# Antibody variants against an ABM domain protein

The target is an ABM domain-containing protein from Alphaproteobacteria, possibly one domain of a longer chain. The site is a mostly helical surface with an adjoining loop and strand.

Target sequence: MANNKPKLFLFAVIQVKPEYFSAAKAALDEIIQPTLQEPGCHVFSAFVSKDRSDTLHLFECFENEDALNAHYAQDYTTSVFKKYETWLSAPVEVTKMYASSQVSWEQFHA

Starting antibody Fv: VH: QVQLVQSGAEVKKPGSSVKVSCKASGYTKPSIFNSWVRQAPGQGLEYLGIIVTLVDDTNYNEKFKGRVTITADKSTSTAYMELSSLRSEDTAVYYCARDSGESLDPSAKMAVWGQGTMVTVSS VL: DVVMTQSPLSLPVTLGQPASISCRSSQSVLDSLGNNRLYWFQQRPGQSPRRLIYKASERASGVPDRFSGSGSGTDFTLKISRVEAEDVGVYYCMQDLRGRTTFGQGTKLEIK

A model of the two together, with the target as the first chain:
Amino acid sequence: MANNKPKLFLFAVIQVKPEYFSAAKAALDEIIQPTLQEPGCHVFSAFVSKDRSDTLHLFECFENEDALNAHYAQDYTTSVFKKYETWLSAPVEVTKMYASSQVSWEQFHA
Amino acid sequence: QVQLVQSGAEVKKPGSSVKVSCKASGYTKPSIFNSWVRQAPGQGLEYLGIIVTLVDDTNYNEKFKGRVTITADKSTSTAYMELSSLRSEDTAVYYCARDSGESLDPSAKMAVWGQGTMVTVSS
Amino acid sequence: DVVMTQSPLSLPVTLGQPASISCRSSQSVLDSLGNNRLYWFQQRPGQSPRRLIYKASERASGVPDRFSGSGSGTDFTLKISRVEAEDVGVYYCMQDLRGRTTFGQGTKLEIK
């Protein structure tokens, strides 16, 4: 039976205290590969802001809300969250979205 | 000593709502996962949902059909669970549970439990 | 949803003897890092649940070493090497890997 429920897309904006930016980026980078191996993760891409030196961005896609919750509960994700509690300069902004039309996404290879 | 203290017992009529509070103390590092579980008389444990406070994200058991709302107030270290449109089968003890707060402890959920709050729904 | 099935549901045990409780999940709870997202809780009469085991086999702080957990994937066991009077209560397994957290039905341990 085909899964006809829409996938869950996210944009996240992460603002970091200047003295912690390199550490925050490194912590995020370390979880990219394990996150991409999660059965419910389809996209997990991190970006630095073009115009703000203190800001990281995420573009993410998970099967559904339960898959996102499973991702947050992973030990590697929890470790990042606990570090970020003292490193961030503002609350994480998360925007949840569904595709407005049928889309197909593939990660590029460097 | 990490401790979760919940609000007191409530008696409610069908169709009304209840909001149970869960206040934390003794954490040296913030807890991230605030879970809610209930137990009807003589029955097992039933998961209601969770709030993940860093990302302000909630995930709920579909059984409750949008009747449950979980929130947190970081300034008071207090989480809340509100259940609306109460029915007699919602009579249960409601528990909050949180992670330990330790960044080196891999157990992310339900390490510390509150004392429970009896909610009785009767006509 | 992942269904967690415990057996037995009622377990009378003689003091000082071992006890064994089984938990089976309808889907694997092994994550991509090799961790089983499987927990055991104890609920003594009139008390809140208490975490005993996480990651299938790791004892939580303050839990006596007579409690041990084992298993992987879909089949898990909680063992008590020598049952004491304070061990009376209901034991639950729980998984948190597959999106929505689910509990087993519980196993009531009683002294014969």

Every structure and effect on binding here comes from computation, not experiment. Numbering is sequential along each chain. Antibody residues are marked heavy or light, and unmarked residues belong to the target. Each mutant is compared with its parent, the best design so far.

## Heavy p.Phe33Arg and p.Asp57Thr, light p.Arg37Lys and p.Leu97Val

What happens when both chains change? Heavy Phe33 rests against Tyr72, Ala73 and Thr78, while heavy Asp57 pairs with Lys96. Light Arg37 hydrogen-bonds to the Ala73 backbone, and light Leu97 grazes the target.

The combination is computed to be strongly unfavorable. No reliable binding arrangement emerges, so lost aromatic packing is only one possible cause.

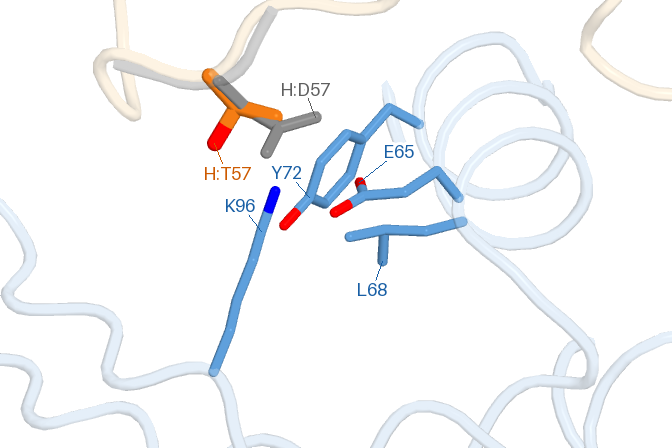
Heavy p.Asp57Thr overlaid on the parent's pose near Glu65, Tyr72 and Lys96, with the old side chain gray, the new orange and target residues blue. These views use one predicted model apiece and draw its polar contacts as dashes; the description keeps to bonds found in a majority of the models.

## Heavy p.Val52Leu and p.Leu54Asn

Can the residues facing Phe81 be exchanged? Heavy Val52 and heavy Leu54 both touch that ring, and also Tyr72 and Glu85, respectively.

This pair is expected to hurt badly, and the antibody cannot be placed with confidence. Polar asparagine may suit the hydrophobic patch poorly, or the added leucine may crowd it.

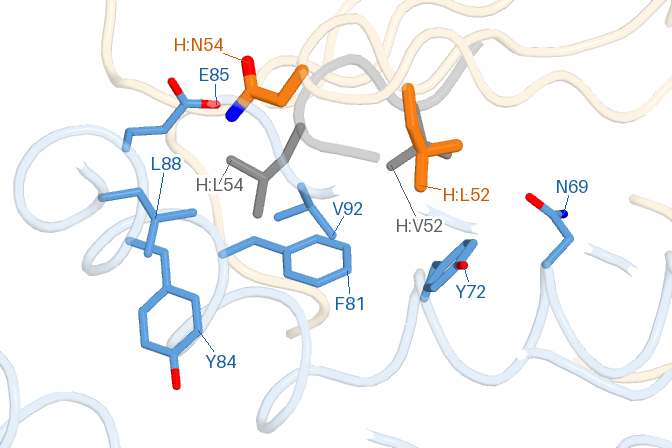
Heavy p.Val52Leu and p.Leu54Asn overlaid on the parent's pose near Tyr72, Phe81 and Glu85.

## Heavy p.Asp57His

Is a salt bridge worth a nearby repulsion? Heavy Asp57 touches Tyr72 and pairs with Lys96, but sits close to the negative Glu65.

Histidine is computed to be favorable, and this mutant becomes the parent. The ring lies against Leu68 and Tyr72 and hydrogen-bonds to Asn69 and Lys96. It probably relieves the repulsion while serving both polar and nonpolar neighbors.

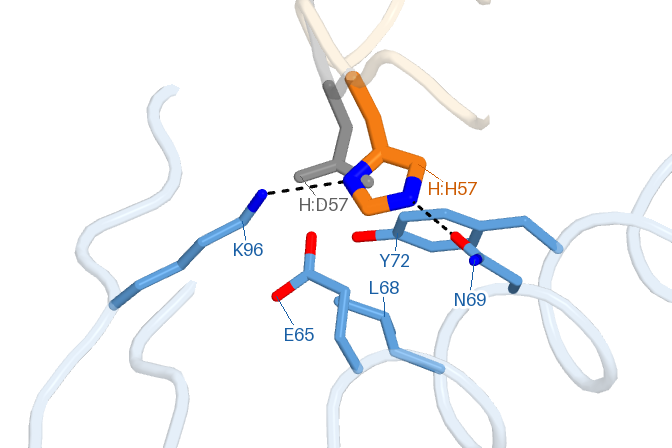
Heavy p.Asp57His among Glu65, Leu68, Asn69, Tyr72 and Lys96.

## Light p.Asp31Tyr and p.Arg100Lys

What about two charged light-chain positions? Light Asp31 sits near the like-charged Asp75, and light Arg100 forms a salt bridge with Asp66.

The mutations are expected to help, and both carry forward. Light Tyr31 contacts Gln74 and Asp75, hydrogen-bonding to the former and to the latter's backbone, while light Lys100 keeps the bridge. Tyrosine plausibly removes a repulsion, though neither mutation is tested alone.

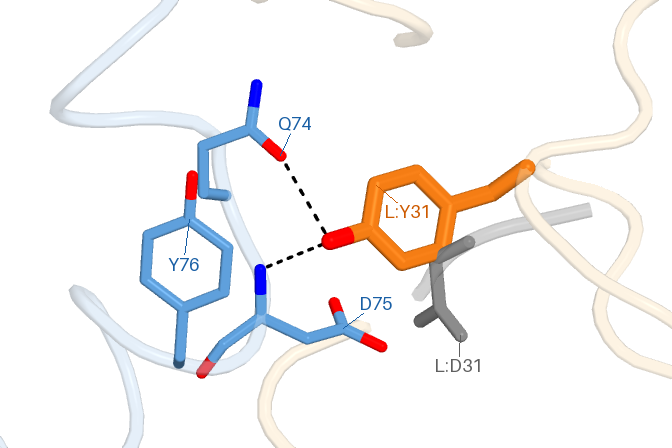
Light p.Asp31Tyr beside Gln74, Asp75 and Tyr76.

## Heavy p.Val55Ile and p.Asp99Glu, light p.Tyr31Leu and p.Gly99Pro

How do two longer side chains fare alongside leucine and proline? Heavy Val55 touches Tyr72, Phe81 and Val94, and heavy Asp99 pairs with Lys82. Light Tyr31 bonds to Gln74 and Asp75, while light Gly99 skims Ala73.

The result is computed to be highly unfavorable. Heavy Ile55 and light Pro99 add packing, but heavy Glu99 loses Lys82, light Leu31 loses the hydrogen bonds, and the Asp66 bridge disappears. Those polar losses may outweigh the gains.

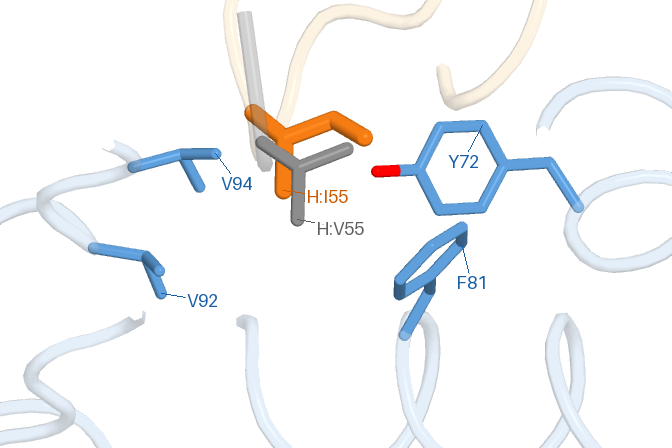
Heavy p.Val55Ile against Tyr72, Phe81, Val92 and Val94.

## Heavy p.Gly101Ile, light p.Arg37Tyr

Can a ring replace a charge? Light Arg37 forms a salt bridge with Asp75 in this parent, and heavy Gly101 has no lasting target contact.

Together the mutations are expected to hurt. Light Tyr37 bonds to Gln74, light Tyr31 loses its hydrogen bonds, and heavy Ile101 finds no steady partner. A looser hold on Asp75 could contribute, as could a stiffer heavy-chain loop.

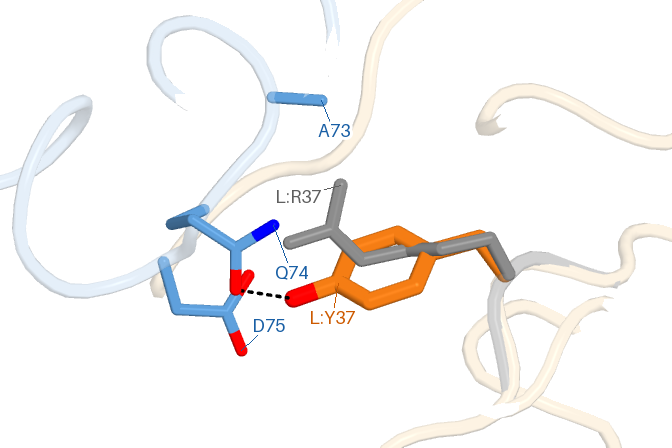
Light p.Arg37Tyr near Ala73, Gln74 and Asp75, with the parent overlaid on the mutant's pose.

## Heavy p.Pro30Lys and p.Leu54Trp

Would a positive charge and a big ring suit the area around Glu85? Heavy Pro30 touches that residue, as does heavy Leu54, which also meets Phe81, Tyr84 and Leu88.

The computed effect is very unfavorable, with no dependable model of the complex. Tryptophan may be too bulky, or removing proline may unsettle its loop.

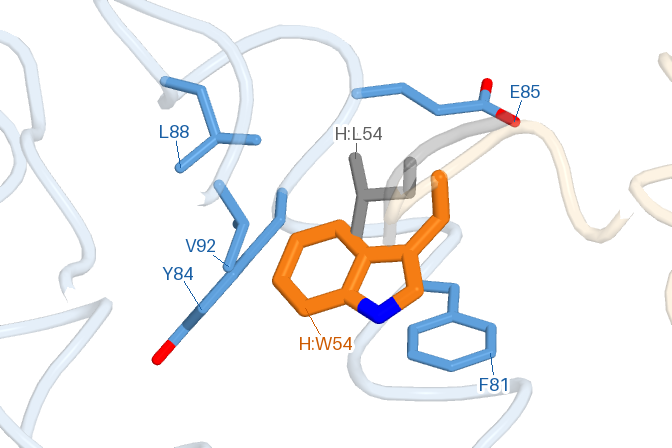
Heavy p.Leu54Trp near Phe81, Tyr84, Glu85 and Leu88.

## Heavy p.Val55Tyr

Does an aromatic patch want another aromatic? Heavy Val55 nestles against Tyr72, Phe81 and Val94.

This single mutation is expected to hurt severely. The antibody's placement becomes uncertain, perhaps because tyrosine cannot fit the space valine occupies.

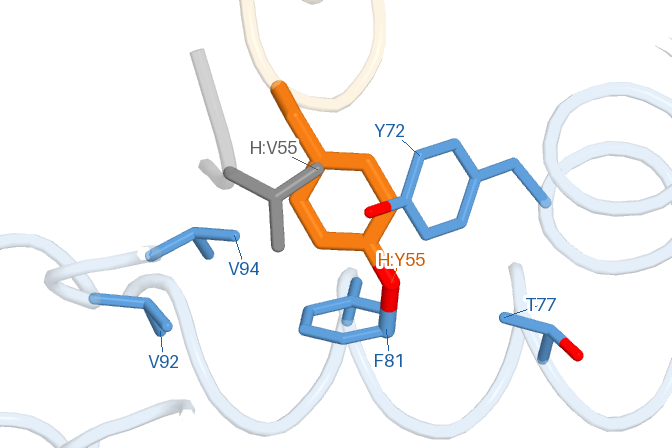
Heavy p.Val55Tyr near Tyr72, Phe81, Val92 and Val94.

## Heavy p.Lys29Arg and p.Ala108Asp, light p.Arg37Tyr and p.Arg98Asn

What if three largely idle positions change along with a salt bridge? Heavy Lys29 and heavy Ala108 lack steady contacts, light Arg98 only brushes the target, and light Arg37 pairs with Asp75.

The set is computed to be favorable, and all four mutations enter the parent. Heavy Arg29 reaches Thr86, heavy Asp108 forms a salt bridge with Lys82, light Tyr37 leans on Asp75, and light Asn98 hydrogen-bonds to Gln74. Heavy Leu54 also gains a backbone hydrogen bond with Val92. The new polar contacts may explain the gain, but no mutation earns sole credit.

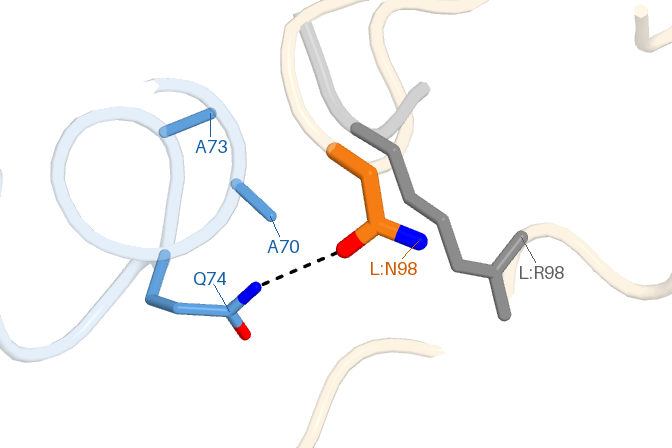
Light p.Arg98Asn beside Ala70, Ala73 and Gln74.

## Heavy p.Asp108Ser

Will a neutral partner do for Lys82? Heavy Asp108 lies against that lysine and pairs with its charge.

Serine is expected to hurt. It still hydrogen-bonds to Lys82, which suggests that the charge itself matters, although contacts also shift elsewhere.

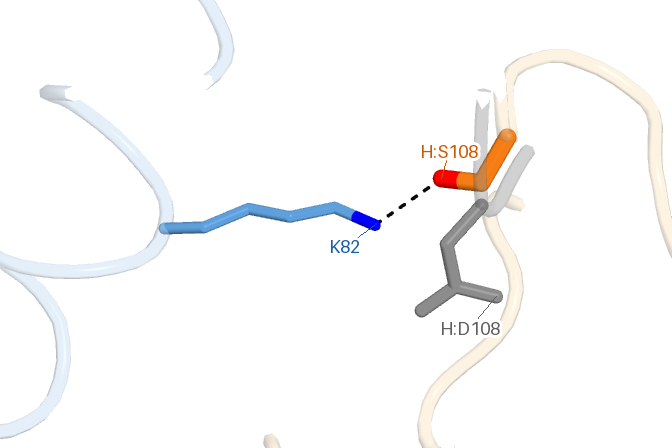
Heavy p.Asp108Ser facing Lys82.

## Heavy p.Pro30Val, p.Phe33Asp and p.Leu54Tyr, light p.Leu33Lys

Can four nonpolar positions take new shapes and charges? Heavy Pro30 meets Glu85, heavy Phe33 meets Thr78, heavy Leu54 touches Phe81 and Val92, and light Leu33 covers Asp75 and Tyr76.

This mutant is computed to be far less favorable and yields no trustworthy complex. Burying new charges may be costly, but the causes cannot be separated.

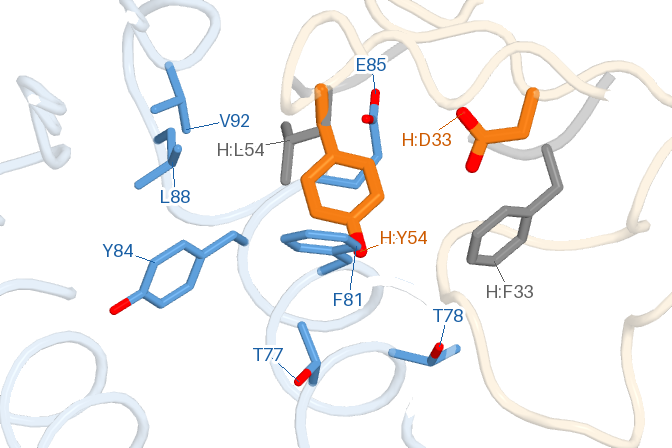
Heavy p.Leu54Tyr and p.Phe33Asp overlaid on the parent's pose near Thr78, Phe81 and Val92.

## Heavy p.Leu54Trp and p.His57Phe, light p.Tyr31Lys and p.Asn98Gln

How does a mutant with bulkier heavy-chain residues fare? Heavy Leu54 contacts Phe81 and Val92, and heavy His57 bonds to Asn69 and Lys96. Light Tyr31 touches Asp75, while light Asn98 bonds to Gln74.

These mutations are expected to hurt greatly. Heavy Trp54 makes broad contact, but heavy Phe57 and light Gln98 lack their predecessors' hydrogen bonds, and light Lys31 scarcely reaches Asp75. The extra packing apparently cannot compensate.

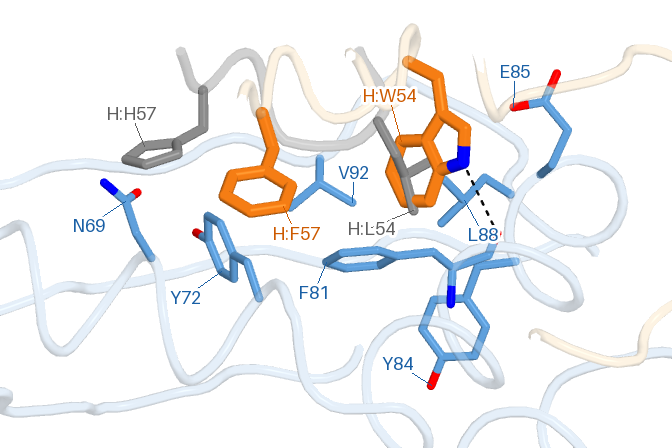
Heavy p.Leu54Trp and p.His57Phe near Asn69, Tyr72, Phe81 and Glu85.

## Heavy p.Leu54Val and p.Asp105Tyr

What if one side chain shrinks and another grows? Heavy Leu54 sits against Phe81 and Val92, while heavy Asp105 grazes Lys82.

The pair is computed to be sharply unfavorable. Heavy Val54 touches Phe81 and Glu85 but loses Val92, backbone bond included, and heavy Tyr105 bonds to Lys82 only through its backbone. Losing Val92 is a plausible cause.

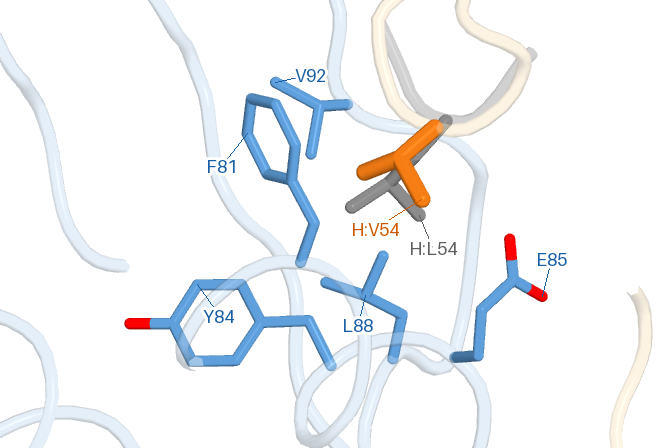
Heavy p.Leu54Val near Phe81, Glu85 and Val92.

## Heavy p.Leu54Tyr

What does tyrosine do here alone? Heavy Leu54 touches Phe81 and Val92 and bonds to the latter, backbone to backbone.

The mutation is expected to hurt substantially. Tyrosine keeps Phe81 but trades Val92 for Glu85, and heavy Asp99 loses its Lys82 bridge. Since mutants carrying asparagine, valine or tryptophan also fare poorly, leucine's particular size and shape probably seat this loop.

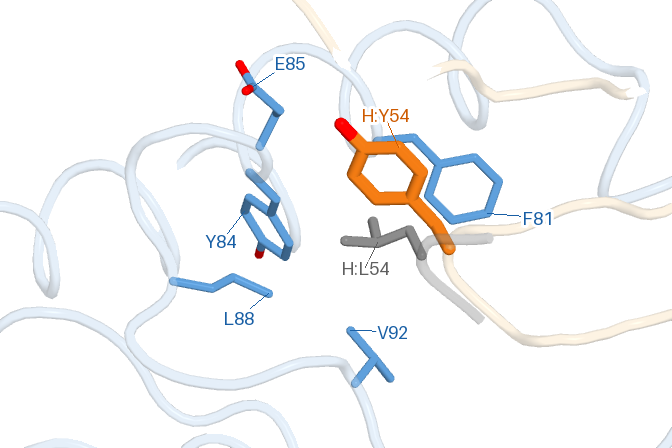
Heavy p.Leu54Tyr near Phe81, Glu85 and Val92.

## Heavy p.Arg29Gln and p.Asp105Pro, light p.Tyr31Ser and p.Ser32Thr

How do mutations spread along the site add up? Heavy Arg29 touches Thr86, and heavy Asp105 brushes Lys82. Light Tyr31 rests on Asp75, while light Ser32 bonds to Asp75 and touches Tyr76.

The net effect is computed to be unfavorable. The heavy replacements keep similar contacts, but both light replacements largely disengage. That may contribute, along with the lost Val92 backbone bond and heavy Asp99 salt bridge.

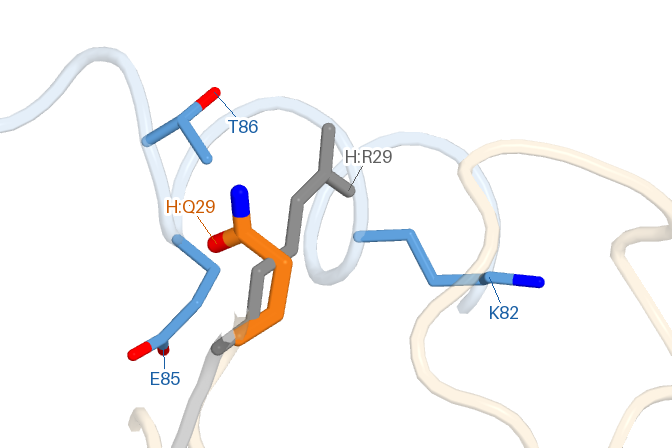
Heavy p.Arg29Gln near Lys82, Glu85 and Thr86.

## Heavy p.His57Gln and p.Ser103Thr, light p.Tyr31Asp and p.Tyr37Arg

What if two light-chain reversions accompany two polar swaps? Both light tyrosines touch Asp75, heavy His57 bonds to Asn69 and Lys96, and the backbone of heavy Ser103 bonds to Lys82.

The computed effect is roughly neutral, so the parent stays. Heavy Gln57 keeps those bonds and adds Glu65, and heavy Thr103 keeps Lys82. Light Arg37 pairs with Asp75, while light Asp31 brings back a like charge. Gains and losses may cancel.

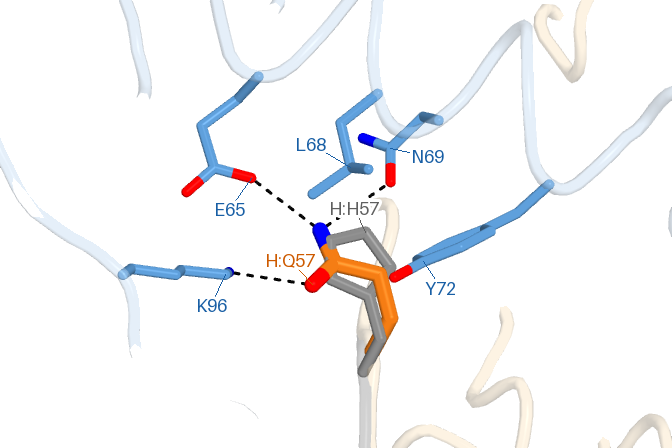
Heavy p.His57Gln among Glu65, Asn69, Tyr72 and Lys96.

## What this target wants

The best design carries heavy p.Lys29Arg, p.Asp57His and p.Ala108Asp with light p.Asp31Tyr, p.Arg37Tyr, p.Arg98Asn and p.Arg100Lys. It is computed to be far more favorable than the start, with a confidently predicted interface.

Final sequence: VH: QVQLVQSGAEVKKPGSSVKVSCKASGYTRPSIFNSWVRQAPGQGLEYLGIIVTLVDHTNYNEKFKGRVTITADKSTSTAYMELSSLRSEDTAVYYCARDSGESLDPSDKMAVWGQGTMVTVSS VL: DVVMTQSPLSLPVTLGQPASISCRSSQSVLYSLGNNYLYWFQQRPGQSPRRLIYKASERASGVPDRFSGSGSGTDFTLKISRVEAEDVGVYYCMQDLNGKTTFGQGTKLEIK

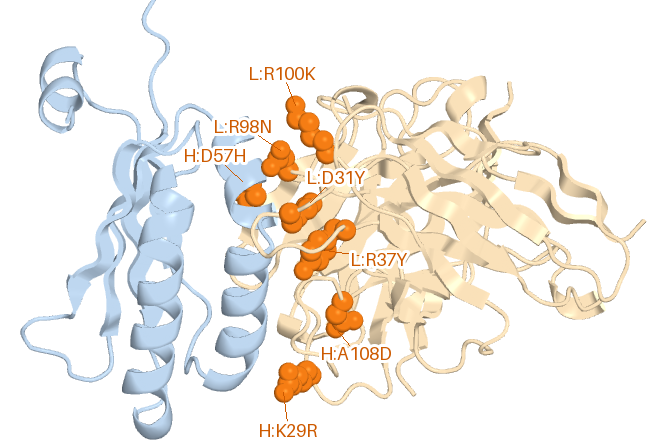
The final complex, with the target pale blue, the antibody pale orange and side chains that differ from the start as orange spheres.

The predictions favor moderately sized aliphatic side chains on the patch formed by Tyr72, Phe81, Val92 and Val94: leucine at heavy 54 and valine at heavy 55. Beside it, heavy 57 suits a neutral hydrogen-bonding partner for Asn69 and Lys96, namely histidine or possibly glutamine.

Lys82 favors aspartate at heavy 108 and, less certainly, heavy 99. Around Gln74, Asp75 and Tyr76, the favored design combines packing and hydrogen bonds from light 31 to 33, light 37 and light 98, while light Lys100 pairs with Asp66. These light-chain preferences rest on grouped mutations.

The predictions argue against aromatic bulk at heavy 54 or 55, an acid at heavy 57 beside Glu65, and giving up polar partners merely to add packing.